Substitutions at the interface of a minibinder with CutA

A histidine on a helix of the target stood at the meeting point of the binder's two helices, surrounded by phenylalanine, isoleucine and aspartate side chains. The target was the divalent-cation tolerance protein CutA from Alphaproteobacteria, and the binder had 68 residues. All structures and binding outcomes here were predicted by computer, and none was measured.

Target sequence: MTEIVTVEILCPDTETATRIAGAALDRRLAACANIGAGVTSHYTWQGMRECASETPLFLKTRATLFRPLAALARHLHPYDLPCILAHPATMVTEDYRDWVLSETESGA

Starting design: GEEELYEEALEEFREFAQRELEEFRADGNEDEEELRELMEVLMDIKEDFIEERMERRRSGQSSRRRRQ

This is the structural model for those sequences.
């Protein structure tokens, strides 16, 4: 059973990534947020090839908090179809796993 | 008027929340604690959601969120 996931969210800019990260951390829906350097995204949307600059956001959290976290992120995200997905951490050092679980405990 | 804007935004929120709950259930998840966490987030964001959608309508913005 995978306890920890990294949730990946691609944002249009750093401001959006920061808002989502702060909201998630404040609600203890994630233990950690990493905001990366910009990427160039290429994709086809409604039949047209598009290219956009985006800011990646990675959130470390419990697998069981994915849906609440995704709901928060979708609300704050300006896209109709934002990239929100989870990567299971199939191997995690024990102390790091314990820390993530501690920071995302219900009851705050 | 403002009352009509509110009612429209509230209906949008209900649809948003319904979609989130449907995705939760589609995962096959019946854990009450996980459902409670989702419900808490939905209730927490409700007023902000409604205010944002009313402001979008006042400013004349059609709902133009690009997709990823």
């Amino acid at each position: 059973m995978t306890e920890i996931v990294t949730v990946e969210i691609l944002c249009p800019d750093t401001e959006t990534a920061t808002r989502i990260a702060g909201a998630a951390l404040d609600r203890r829906l994630a233990a950690c947020a990493n905001i990366g350097a910009g990427v160039t995204s290429h994709y086809t949307w409604q039949g047209m090839r598009e290219c956009a600059s985006e800011t990646p956001l990675f959130l470390k959290t419990r697998a069981t908090l994915f849906r609440p976290l995704a709901a928060l992120a979708r609300h704050l995200h300006p896209y109709d179809l934002p990239c929100i997905l989870a990567h299971p951490a199939t191997m995690v050092t024990e102390d790091y796993r314990d820390w993530v679980l501690s920071e995302t405990e219900s009851g705050a | 008027g403002e009352e009509e804007l509110y009612e429209e935004a509230l209906e949008e929120f209900r649809e948003f929340a319904q979609r989130e709950l449907e995705e939760f259930r589609a995962d096959g998840n019946e854990d009450e604690e996980e459902l409670r966490e989702l419900m808490e987030v939905l209730m927490d964001i409700k007023e902000d959601f409604i205010e944002e959608r009313m402001e979008r309508r006042r400013s004349g913005q059609s709902s133009r969120r690009r997709r990823q």

That histidine, H75, belonged to a helical face that included target R67, P68, A71 and R74. The binder's first helix offered acidic groups to the arginines, its second covered the nonpolar surface around target P68, and its tail reached target Y79 and L81. Each mutant was built on and compared with the best design so far, initially the starting design.

E34I + Q68L ranked about the same. In the second helix, I34 added a nonpolar contact with target P68. At the tail's tip, L68 gave up the hydrogen bond to target E54 but kept the backbone bond to target L81. Gains and losses may have cancelled.

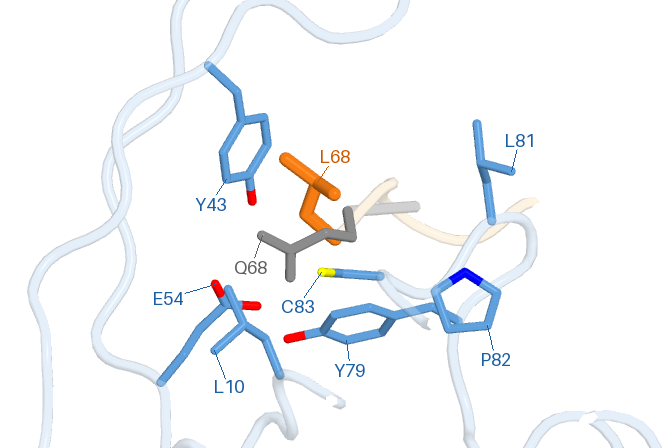
Q68L near target Y43, E54 and L81, with the old side chain gray, the new one orange and target residues blue. Only one of the repeated predictions is pictured each time, with dashes for its possible hydrogen bonds; the discussion ignores those that don't recur across predictions.

Predicted binding was far weaker for E20K + E37G + F49E, which gave no reliable complex. Binder E20 had paired with target R74, E37 had lain against target L65 and P68, and F49 against target H75. Charge reversal, a helix-loosening glycine and a lost aromatic ring were all plausible causes.

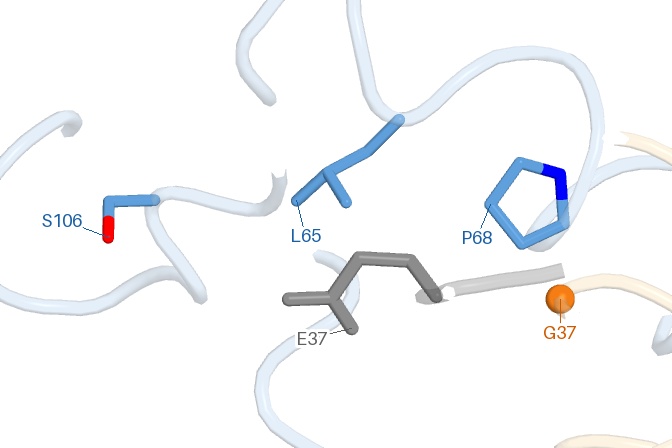
E37G with target L65, P68 and S106.

E23D + L38A greatly underperformed in silico. In the first helix, D23 preserved the salt bridges to target R67 and R74, whereas A38 in the second hardly reached target P68. Losing leucine's nonpolar bulk seemed the likelier cause, although neither substitution was tested alone.

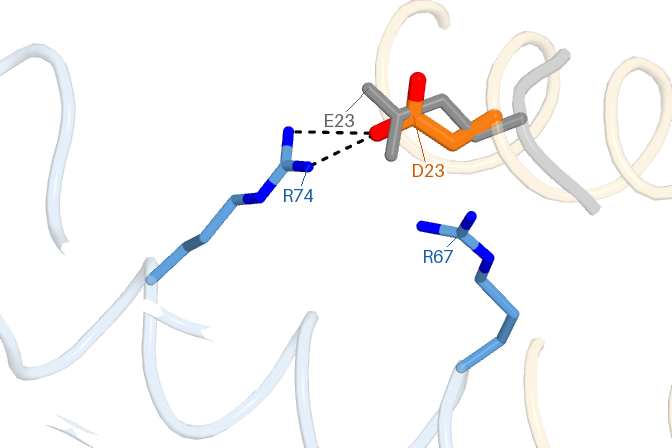
E23D with target R67 and R74.

E20K + L42F ranked far worse, and no dependable binding mode emerged. Lysine again replaced the acidic partner of target R74, suggesting charge repulsion. Binder L42 had only grazed target A71, and a phenylalanine there might also have disturbed the binder's fold.

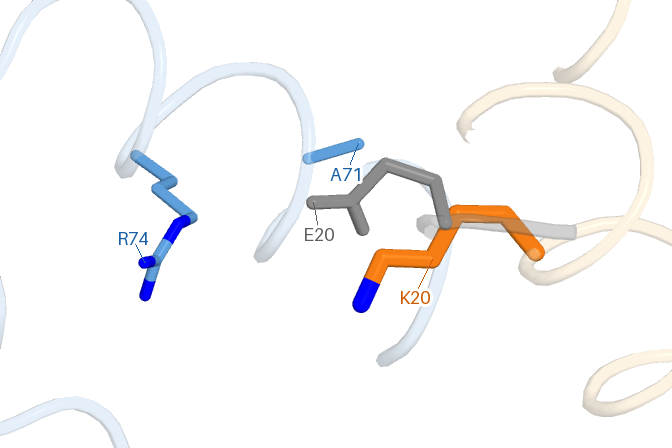
E20K with target A71 and R74.

R19A + E37V + V41A left predicted binding essentially unchanged. A19 removed a positive charge near target R74. In the second helix, V37 lost the hydrogen bond to target S106, and A41 retained target P68 but lost L29 and L72. Relief of repulsion may have offset the thinner packing.

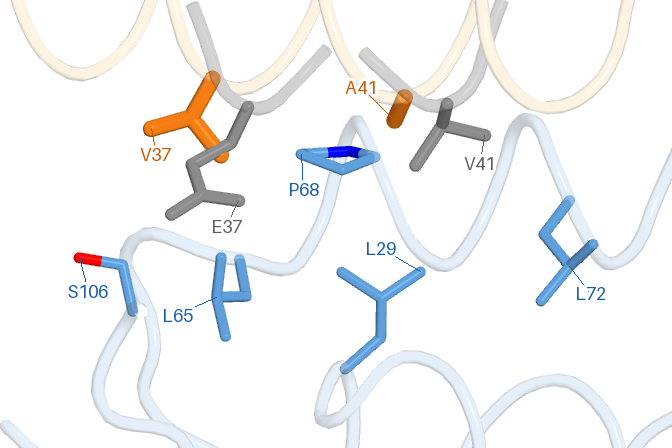
E37V + V41A with target L29, L65, P68, L72 and S106.

L38S + V41I was expected to reduce affinity sharply. I41 still met target L29 and L72, but neither it nor the small, polar S38 covered target P68. As with L38A, this suggested that the proline's ring needed a substantial nonpolar partner.

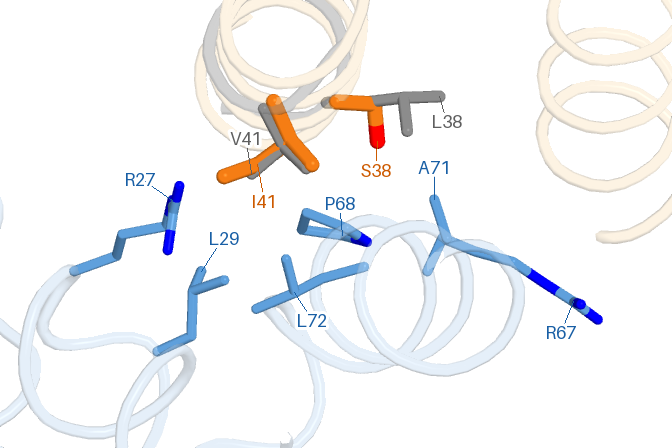
L38S + V41I with target L29, P68 and L72.

For E33Y + L38Y, the ranking was far worse and the complex could not be modelled with confidence. Binder E33 had hydrogen-bonded to target S106. Tyrosine may have been too bulky for leucine's place over target P68, implying that fit mattered there as well as size.

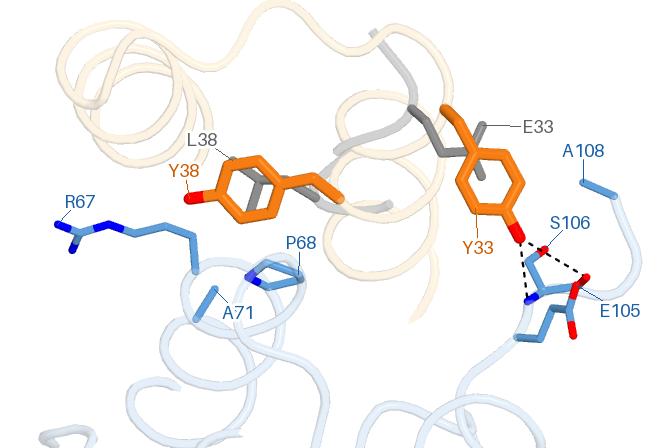
E33Y + L38Y with target P68, A71 and S106.

I45Y + D48Y also fell far behind in silico, with no trustworthy placement. Both second-helix residues had met target H75, I45 through nonpolar contact and D48 through a hydrogen bond. The large rings probably crowded the histidine.

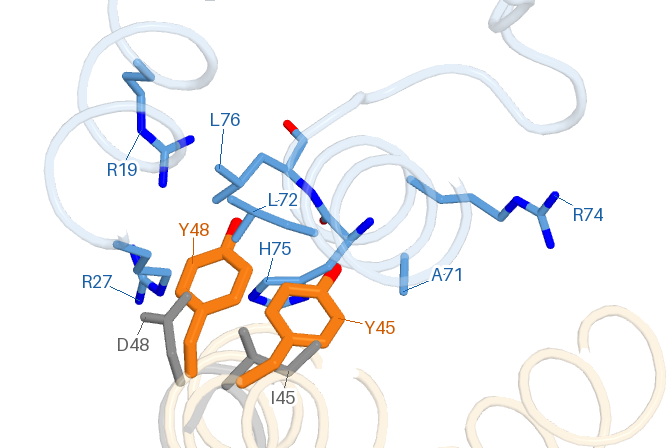
I45Y + D48Y laid onto the earlier design's pose, near target L72, H75 and L76.

With R36Q + V41F + R66Y, predicted binding was weaker. F41 reached further, to target R27 and A71, but binder Q36 and E37 no longer bonded to target S106, and E37 left target L65 and P68. In the tail, Y66 lost the backbone bond to target D80. The phenylalanine may have displaced its neighbours.

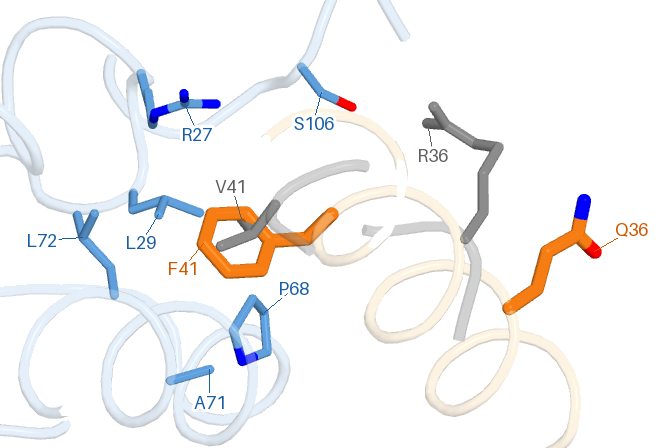
R36Q + V41F with target R27, L29, A71 and S106.

E20S + E23W underperformed in silico. These first-helix substitutions removed salt bridges to target R67 and R74, and W23 rested on target A70 instead. Binder E34 picked up target R67, apparently without making up the loss.

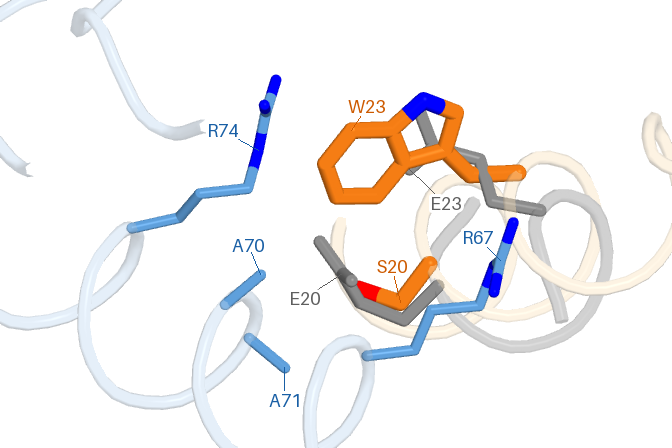
E20S + E23W with target R67, A70 and R74.

Predicted binding was stronger for E20N + M43E + R65E, which became the best design so far. N20 stayed against target A71 and hydrogen-bonded to target R74, so a neutral amide could stand in for the acid. E43 made no lasting target contact, and E65 in the tail left target D80. Both made the binder more negative, possibly suiting the arginine-rich site, but the contributions could not be separated.

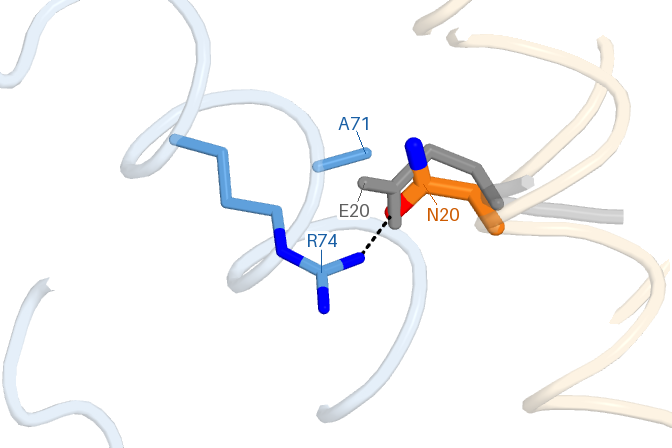
E20N with target A71 and R74.

D31S + R64T made no appreciable difference to the ranking. In the loop between the helices, S31 lost a marginal contact with target T64. In the tail, binder T64 largely withdrew from target P78 and Y79. Both contacts appeared dispensable.

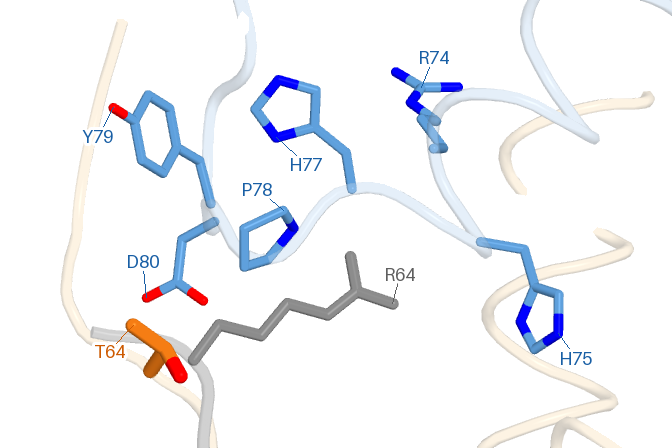
R64T with target P78, Y79 and D80.

E37V + E40D + R64T performed on a par with the best design so far. V37 kept the contacts with target L65 and P68 without bonding to target S106, suggesting that glutamate's carbon stem had been the useful part. Binder D40 made no persistent contact, and binder T64 only brushed the target.

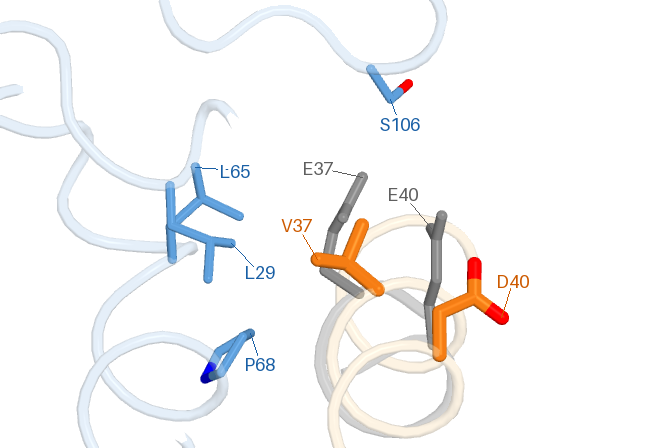
E37V + E40D with target L65, P68 and S106.

E23H + D31Y was expected to reduce affinity. H23 lost the salt bridges to target R67 and R74, and binder N20 and D27 lost their bonds to those arginines too. Y31 found no stable partner. Glutamate at 23 thus seemed to anchor a wider polar network.

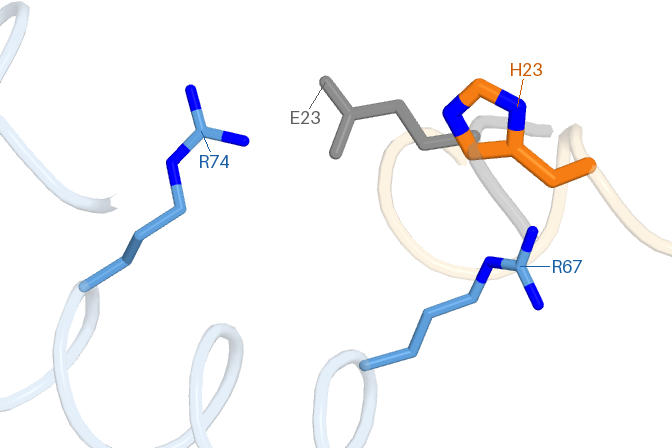
E23H with target R67 and R74.

F16M + E65A + R67Q ranked much worse. In the first helix, M16 lost phenylalanine's hold on target A71, R74 and H75, and binder N20 also disengaged. In the tail, Q67 abandoned target E54 and Y79, although A65 gained a backbone bond to target D80. Losses at either site could have been responsible.

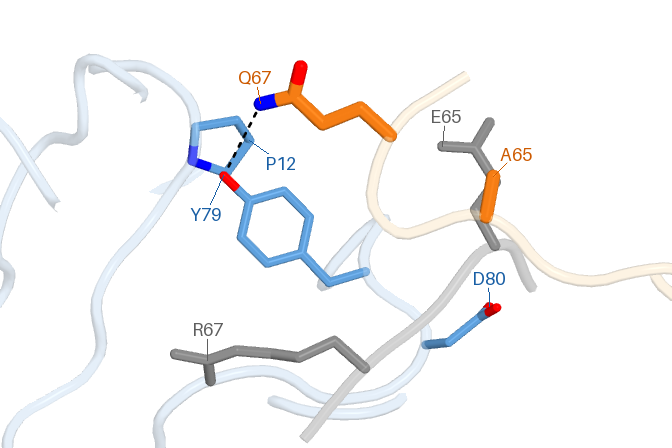
E65A + R67Q near target Y79 and D80, with the old binder laid onto the new pose.

E34A + E37V outperformed the best design so far in silico and replaced it. A34 retained contact with target T64, V37 lay against target L65 and P68, and binder N29 gained a hydrogen bond to the backbone of target T64. Compact nonpolar groups may have seated this end of the second helix better. E37V had brought no gain in other combinations, which pointed to A34 or the pairing.

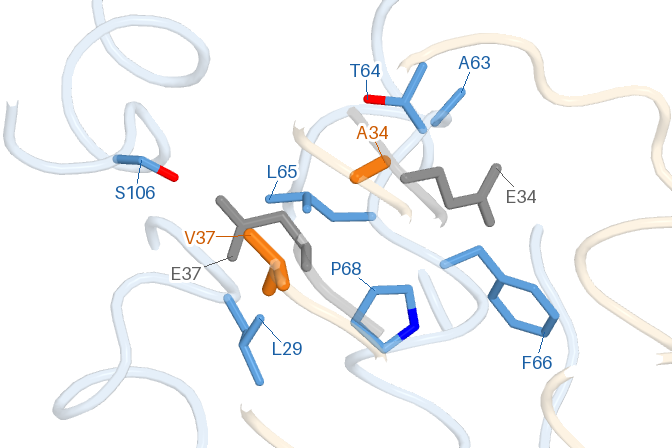
E34A + E37V with target T64, L65 and P68.

Predicted binding held level with E33A + S62P. A33 lost the hydrogen bond to target S106, which evidently counted for little, and position 62 in the tail stayed clear of the target.

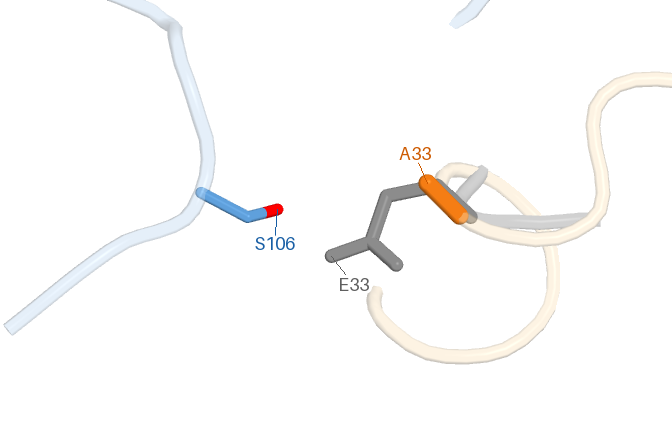
E33A with target S106.

R36Q + R64T likewise ranked about the same. Binder R36 had no regular target partner by then, and R64 had only skimmed target D80, so there was little to lose.

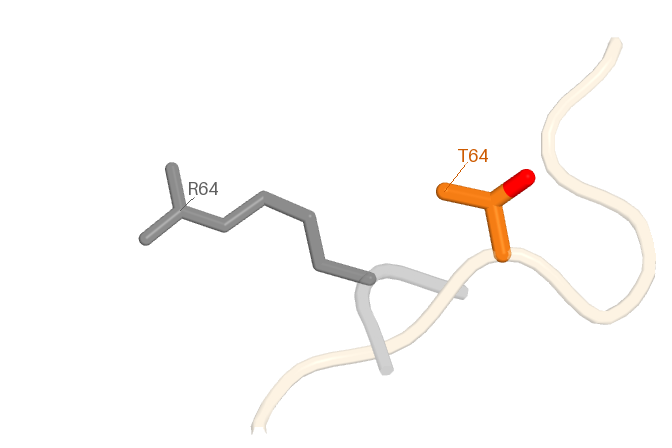
R64T with the old binder laid onto the new pose and no target residue close enough to draw.

D27E + R66Y gave weaker predicted binding. At the end of the first helix, E27 preserved the salt bridge to target R67, while Y66 in the tail moved from target Y79 to W45. R66Y had also appeared in an earlier underperforming mutant, making it the likelier cause, though it was never isolated.

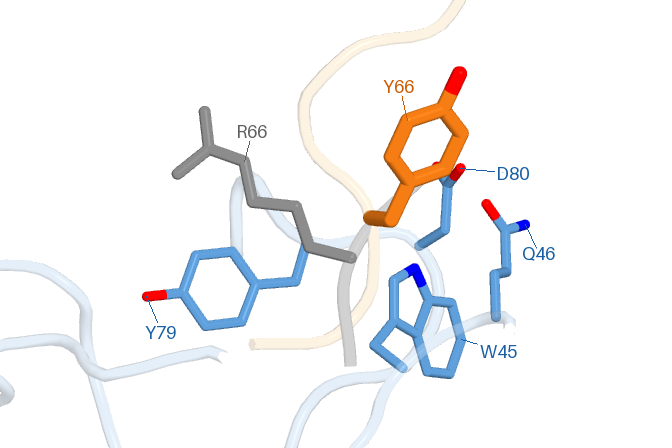
R66Y with target W45, Y79 and D80.

The best design overall came from the E34A + E37V mutant and carried E20N + E34A + E37V + M43E + R65E. It ranked better than the starting design, and its interface was predicted with confidence.

Final design: GEEELYEEALEEFREFAQRNLEEFRADGNEDEEALRVLMEVLEDIKEDFIEERMERRRSGQSSRERRQ

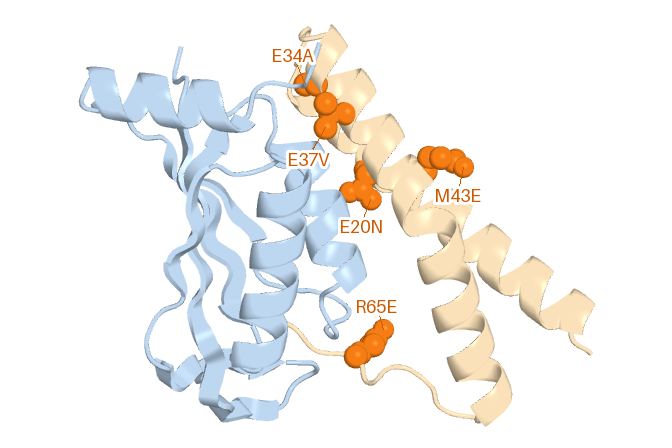
The final complex, with the target pale blue, the binder pale orange and side chains that differ from the start as orange spheres.

The predictions favored a binder that covered the target's nonpolar patch at L65, P68 and L72 with modest aliphatic side chains: leucine at 38, valine at 37 and 41, and alanine nearby at 34. Mutants with alanine, serine or tyrosine at 38 all ranked far worse. Target R67 and R74 were best met by acids at binder 23 and 27 and a hydrogen-bond acceptor at 20, with lysine at 20 and loss of the acid at 23 disfavored. Around target H75, the predictions favored keeping binder F16, I45, D48 and F49 and avoiding the pair of tyrosines at 45 and 48. In the tail, they favored arginines at 66 and 67 against target Y79, W45 and E54, whereas binder position 64 and the hydrogen bonds to target S106 mattered little. Because substitutions were always combined, these preferences remained inferences.